# Mutating a minibinder against a DUF882 domain-containing protein

The starting design is a 67-residue minibinder that lays its first strand alongside a strand of its target and rests its first helix on the neighbouring surface. The target is a DUF882 domain-containing protein from Bacillota, possibly a single domain of it.

Target sequence: MRQNDIRVSENFMLYEFESPDTHEVIVHQKLIECLQKLRYKYGSTIINSGYRTLEHNKKVGGVADSQHRYGKAVDIHLKSSWTPERLADLAKECGFTGIGLYKTFVHMDIRDTPVRFDNR

Starting binder sequence: RTLREIFDAAAALLEGRGYRAVSLEAVSSSRPNHLRVRVNAVRDGRRVRRQVLVEIRDGRLNARQIQ

Structure prediction before any mutation:
Amino acid sequence: MRQNDIRVSENFMLYEFESPDTHEVIVHQKLIECLQKLRYKYGSTIINSGYRTLEHNKKVGGVADSQHRYGKAVDIHLKSSWTPERLADLAKECGFTGIGLYKTFVHMDIRDTPVRFDNR
Amino acid sequence: RTLREIFDAAAALLEGRGYRAVSLEAVSSSRPNHLRVRVNAVRDGRRVRRQVLVEIRDGRLNARQIQ
């Protein structure tokens, strides 16, 4: 029986957001809502990273107070037919407020004070 | 079932017990088909945190306070 086998929106299951080390997960309603809106326009959507435990966040080099630590962020795989800028613009349209551009994904979160950053 | 429906069930349970739910987050449970909902609430003018366990079975939700 798969852990976190619970539907949280039309197109997403809870396990898609789990930390890979422990299979623990925290999610917020706003994160799921923004992501489902994005899914309607982006199509097939792969979550490279969602919730992170403290230990996993350290292992992957995340900042200590990363939004991933609080279940408020997703890193979305960048499909080859999209530019990072196009996906970032869509994320903003869908309600994400923290947006980071990377070479192979776009970081999206629901932080209080909007920011856009480029780590390509 | 959507996360909104799960949260509504948890909030309704606590509101029936005199709490006003302010914010909710979903946390994984080790029990299959269960989801813990952590609720920041107010009761008697004081902020408190409570937890509701929600079972999802056959399209139905069953909520029970666990903290």

In the binder's first strand, Glu25, Ala26, Val27 and Ser28 meet target His28, Val27, Ile26 and Val25, respectively. From the binder's helix, Leu3 reaches target Val8, Gln29 and Ile32, while Arg4 and Phe7 touch target Gln29. Binder Pro32 and Ile56 rest on target Met1 and Ile6. All structures here are computed, and each reported effect comes from a model's assessment of the predicted interface, with nothing measured.

Trial 1. Binder Val27 is mutated to Tyr and Ser28 to Asn. The valine lies against target Ile26, and the serine hydrogen-bonds to the backbone of target Val25 through both its backbone and its hydroxyl. Predicted affinity is about the same, and the starting design is retained. The binder shifts, putting Tyr27 against target Val8, Leu14 and Val27, and Asn28 against target Ile26. The new aromatic packing may offset the serine's lost bonds.

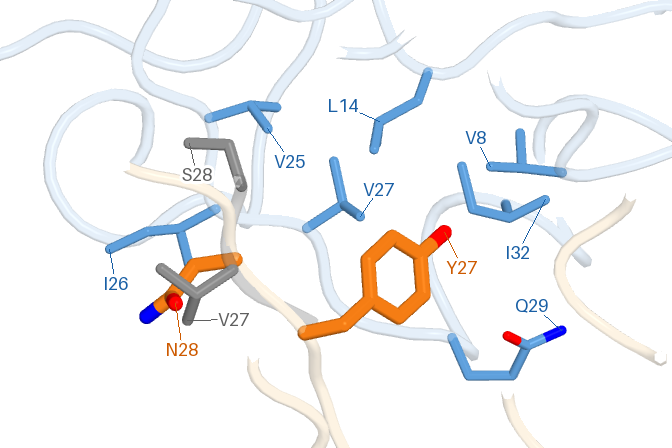
Val27 to Tyr and Ser28 to Asn, with old side chains gray, new ones orange, and target residues including Val8, Leu14, Ile26 and Val27 blue. Throughout, dashed lines are the polar contacts of just the one model drawn; the text counts only contacts that most of the models share.

Trial 2. The same binder residues, which face target Ile26 and Val25, change differently: Val27 to Ile and Ser28 to Ala. The variant is predicted to bind far more weakly and is discarded. It cannot be placed reliably on the target, so its contacts are unknown. Losing the hydroxyl could matter, but either mutation may be responsible.

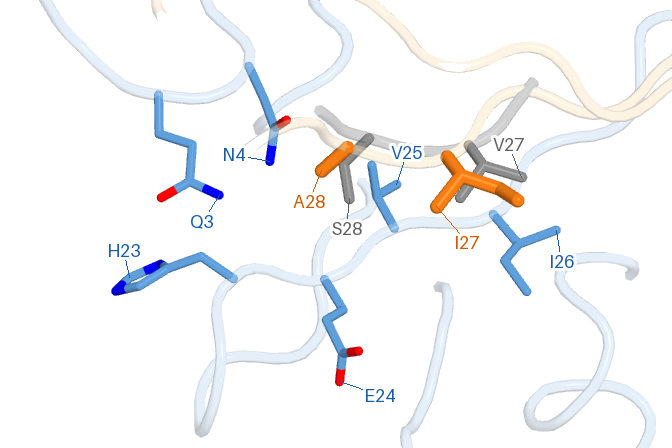
Val27 to Ile and Ser28 to Ala, near target Glu24, Val25 and Ile26.

Trial 3. Binder Ala26, whose backbone pairs with that of target Val27, is mutated to Val. Predicted affinity falls, so alanine stays. The valine keeps the pairing and adds packing on the same target residue, and binder Leu24 gains a backbone bond to target Gln29. These gains do not explain the decline, though a larger nonpolar group may fit awkwardly here.

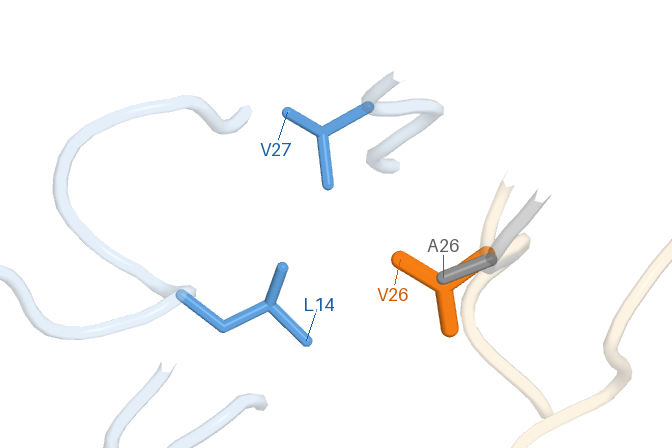
Ala26 to Val, beside target Leu14 and Val27.

Trial 4. The binder receives Arg4 to Glu and Ser28 to Ala. The arginine's backbone bonds to target Gln29, and the serine engages target Val25. The result is expected to be a weaker binder and is set aside. Glu4 has no lasting target contact, and Ala28 keeps only the backbone bond to target Val25. New bonds form to target Gln3, Arg7 and Gln29, but perhaps cannot make up for the missing hydroxyl.

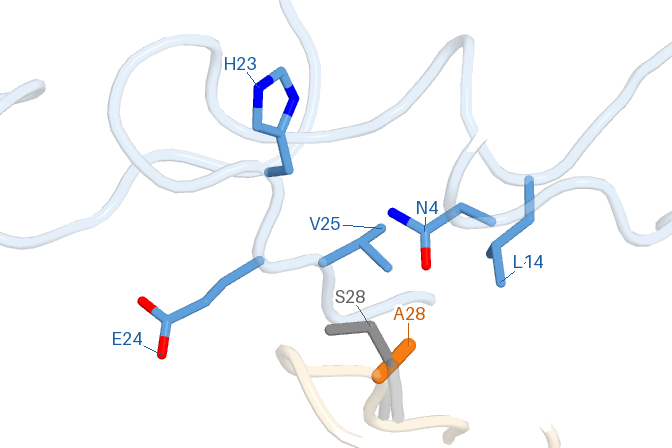
Ser28 to Ala, with target His23, Glu24 and Val25.

Trial 5. Binder Ser28 to Ala, opposite target Val25, is now combined with Val48 to Arg, at a third-strand position without steady target contact. The pair is predicted to be severely damaging and is dropped. Binder Arg48 finds no partner on the target, and Ala28 again holds on by its backbone alone. The lost serine contacts are a plausible cause, although an indirect effect of the arginine is possible.

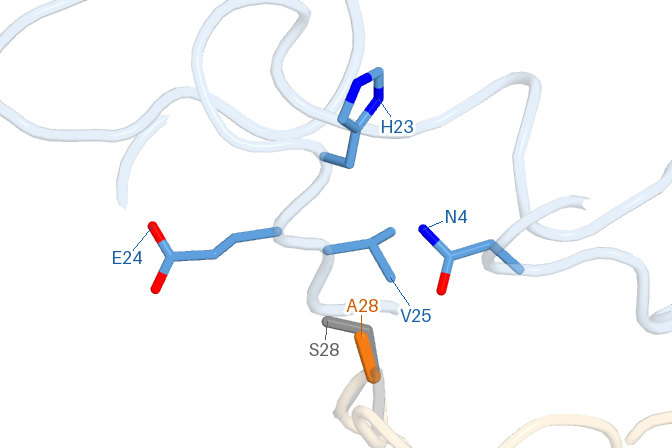
Ser28 to Ala, with target Asn4, His23, Glu24 and Val25.

Trial 6. Binder Ala26, the backbone partner of target Val27, is mutated to Leu. This design is predicted to bind more weakly, and the start remains the best design so far. The leucine keeps the backbone bond and reaches target Leu14, but binder Ser28 and Ile56 lose their packing on target Val25 and Ile6. As with valine, extra nonpolar bulk may disturb how the binder sits.

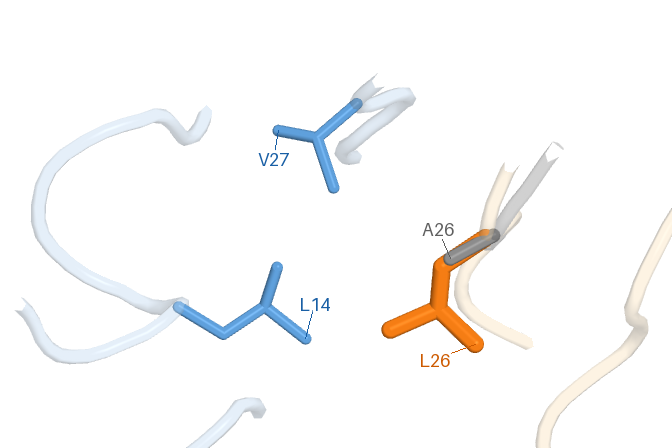
Ala26 to Leu, beside target Leu14 and Val27.

Trial 7. Binder Ser28, which nestles against target Val25 and bonds to its backbone, is mutated to Arg. Predicted affinity falls steeply, and serine is kept. No trustworthy binding arrangement emerges. A long, charged side chain probably cannot replace a small polar one so close to the target's backbone.

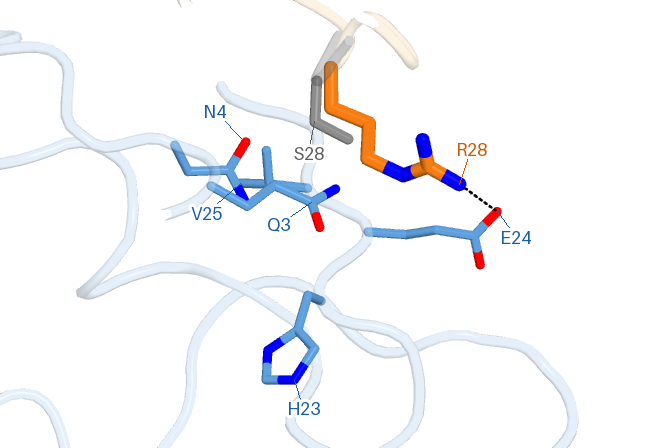
Ser28 to Arg, near target Gln3, Asn4, Glu24 and Val25.

Trial 8. Binder Arg4, the helix residue whose backbone bonds to target Gln29, is mutated to Glu on its own. The variant is predicted to bind far more tightly and becomes the best design so far. Glu4 makes no steady target contact, but binder Leu3 switches its backbone bond from target Val8 to Arg7. Binder Leu24 pairs with target Gln29, and binder Ile6 replaces Ile56 against target Ile6. The benefit seems indirect, perhaps because a negative charge suits the first turn of a helix. Trial 4 differs from this design only by Ser28 to Ala, which isolates that mutation's predicted cost.

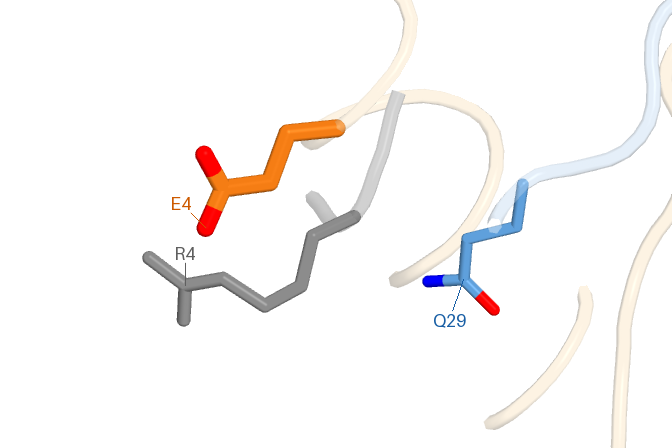
Arg4 to Glu, with target Gln29.

Trial 9. Binder Glu4 is returned to Arg, and Ala63 in the fourth strand is mutated to Leu. Neither outgoing residue consistently touches the target. The design is expected to be a much weaker binder, so both mutations are rejected. The incoming residues also lack steady contacts, while binder Ile56 takes over again from Ile6 against target Ile6. Undoing the previous mutation is the likely cause, though the leucine may contribute.

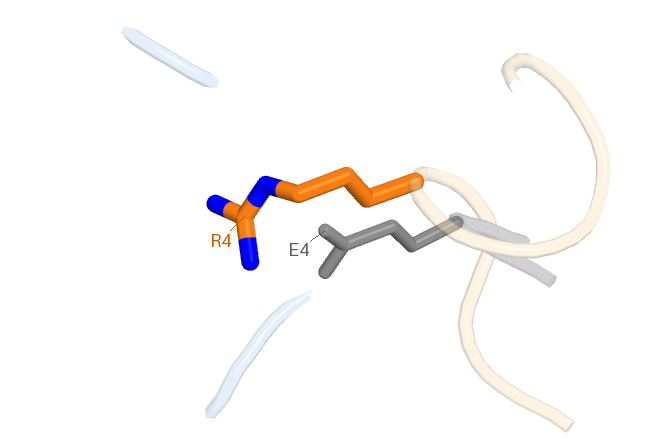
Glu4 to Arg, with no target residue near enough to be drawn.

Trial 10. The binder receives Leu3 to Ala and Leu24 to Ala. Leu3 touches target Val8 and pairs with the backbone of target Arg7, while Leu24 pairs with that of target Gln29. The mutations are predicted to be tolerated, without a gain, and are not adopted. Ala3 sits against target Val8 and Ser9, Ala24 keeps its backbone bond, and binder Phe7 reaches target Ile32. Neither leucine side chain appears essential, possibly because nearby residues compensate.

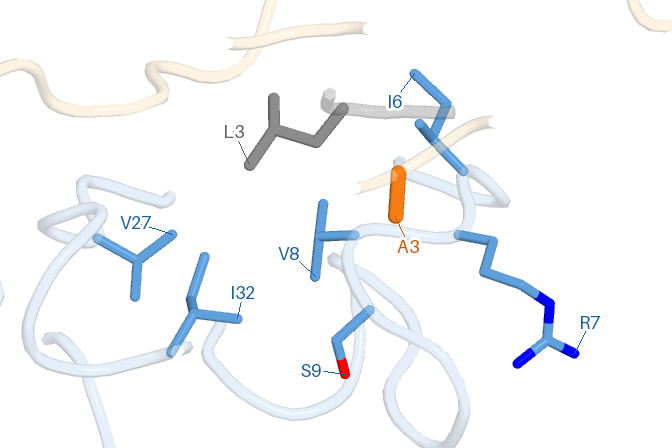
Leu3 to Ala, among target Arg7, Val8, Ser9 and Ile32.

Trial 11. Binder Asn33, a loop residue that grazes target Met1, is mutated to Gly, and Gln51, a third-strand residue without steady target contact, to Glu. Predicted affinity holds level, leaving the trial 8 design in place. Neither new residue engages the target, although binder Ser28 now touches target Glu24. Both positions are probably too peripheral to matter much.

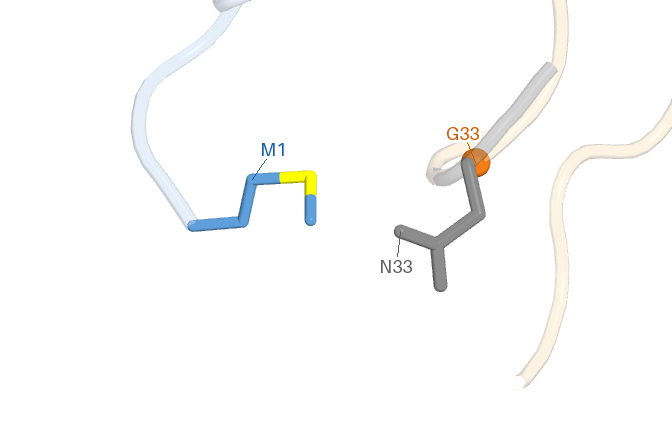
Asn33 to Gly, near target Met1.

Trial 12. Binder Arg1, which brushes target Ile6 and Arg7, is mutated to Tyr, and Leu3, which meets target Arg7 and Val8, to Lys. The variant is predicted to bind about as tightly as the best design so far and is not kept. Tyr1 hydrogen-bonds to the backbone of target Arg7, while Lys3 lies on target Val8 and Ser9 without the leucine's backbone bond. Lysine's hydrocarbon stem may supply enough of the packing.

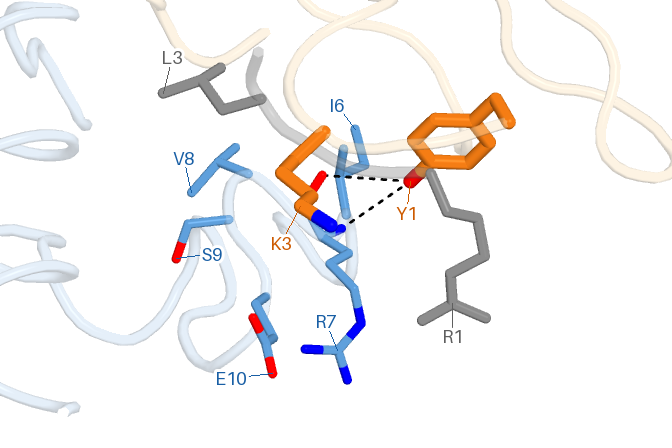
Arg1 to Tyr and Leu3 to Lys near target Arg7, Val8 and Ser9, with the old binder laid onto the new pose.

Trial 13. The binder receives Leu3 to Glu and Ala26 to Glu. The leucine contacts target Arg7 and Val8, and the alanine pairs with target Val27. Predicted affinity rises, and both mutations are carried forward. Glu3 keeps the leucine's contacts and adds a hydrogen bond to target Gln29. The binder shifts, so that its Glu26 lies on target Ile26, its Glu25 replaces Leu24 in pairing with target Gln29, and its Arg1 settles onto target Ile6 and Arg7. This realignment may explain why position 26 accepts glutamate when valine and leucine fare poorly, but neither mutation can be credited alone.

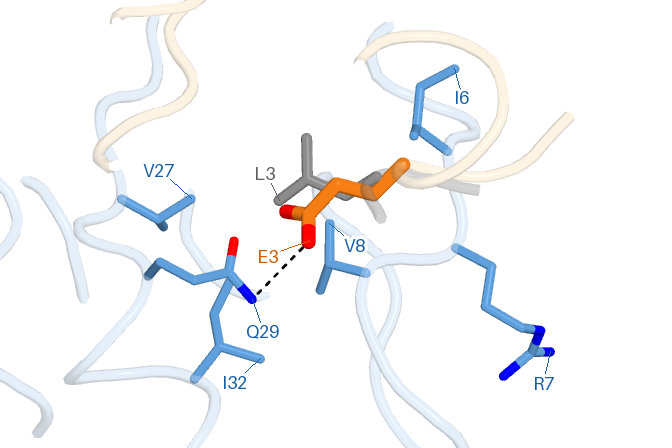
Leu3 to Glu, among target Arg7, Val8, Gln29 and Ile32.

Trial 14. Binder Arg1 is mutated to Ser and Thr2 to Arg. Arg1 leans on target Ile6 and pairs with the backbone of target Arg7, whereas Thr2 only skims them. The combination is predicted to be highly damaging and is discarded. Ser1 loses its hold, and although Arg2 lies against target Arg7, binder Glu3 loses its bonds to target Arg7 and Gln29. Serine may be too small to anchor the chain's end, and the adjacent arginines may repel each other.

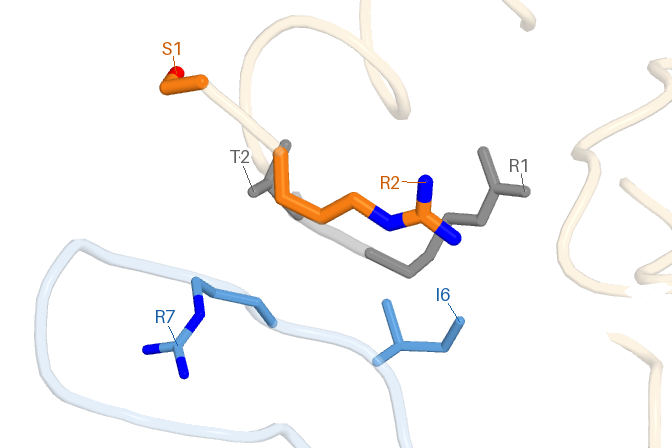
Arg1 to Ser and Thr2 to Arg beside target Ile6 and Arg7, with the old binder laid onto the new pose.

Trial 15. Binder Arg1, on target Ile6 and Arg7, is mutated to Met, and Glu3, on target Arg7, Val8 and Gln29, returns to Leu. Together they are predicted to be advantageous, giving a new best design so far. Both keep their backbone bonds to target Arg7, with Met1 against target Ile6 and Leu3 against target Val8. Position 3 loses its bond to target Gln29, but binder Glu26 now touches and hydrogen-bonds to target His28. The gain may come from this contact or from matching nonpolar side chains to nonpolar partners.

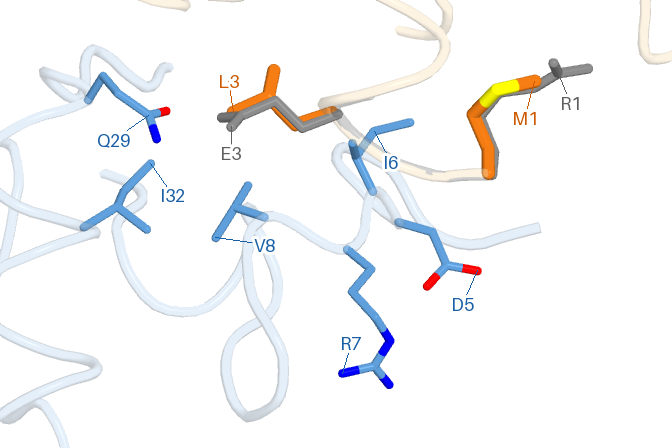
Arg1 to Met and Glu3 to Leu, with target Ile6, Arg7, Val8 and Gln29.

Trial 16. Binder Thr2, in glancing contact with target Ile6 and Arg7, is mutated to Gln. Predicted affinity is essentially unchanged, and threonine stays. The glutamine touches the same residues just as lightly, suggesting that neither side chain contributes much.

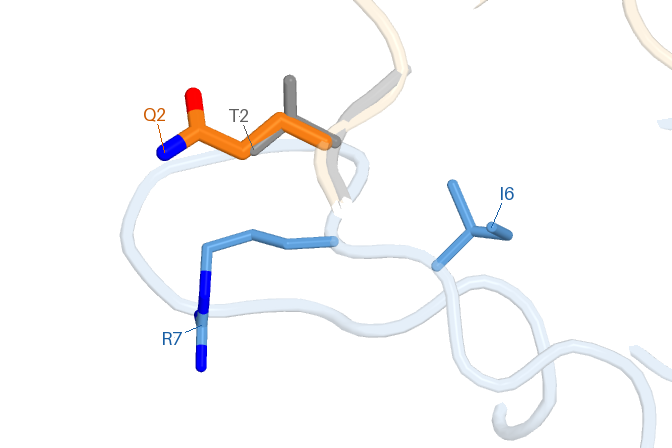
Thr2 to Gln, beside target Ile6 and Arg7.

The best design overall comes from trial 15. It carries Arg1 to Met, Arg4 to Glu and Ala26 to Glu, has a confidently modelled interface, and is predicted to bind far more tightly than the start.

Final binder sequence: MTLEEIFDAAAALLEGRGYRAVSLEEVSSSRPNHLRVRVNAVRDGRRVRRQVLVEIRDGRLNARQIQ

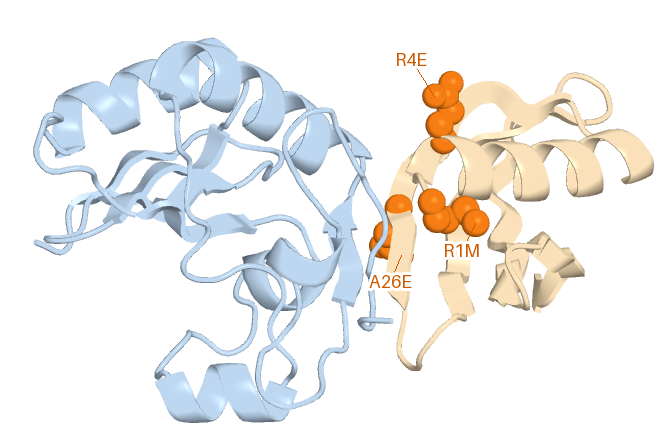
The final complex, with the target pale blue, the binder pale orange, and side chains that differ from the start as orange spheres.

The predictions favor a binder that pairs with the target's backbone at Arg7 and from Val25 to Gln29. At the first site, binder positions 1 and 3 do best with methionine and leucine covering target Ile6 and Val8, although position 3 accepts varied side chains alongside other mutations. Glutamate is strongly preferred to arginine at binder position 4, despite making no steady contact.

At the second site, the backbones of binder Glu25, Val27 and Ser29 pair with target Gln29, Val27 and Val25. In this alignment, the favored side chains are glutamate at binder position 26, against target Ile26 and His28, and a small polar serine at 28. The predictions argue against valine or leucine at 26 and alanine or arginine at 28, at least in the starting alignment, and against combining serine at binder position 1 with arginine at 2.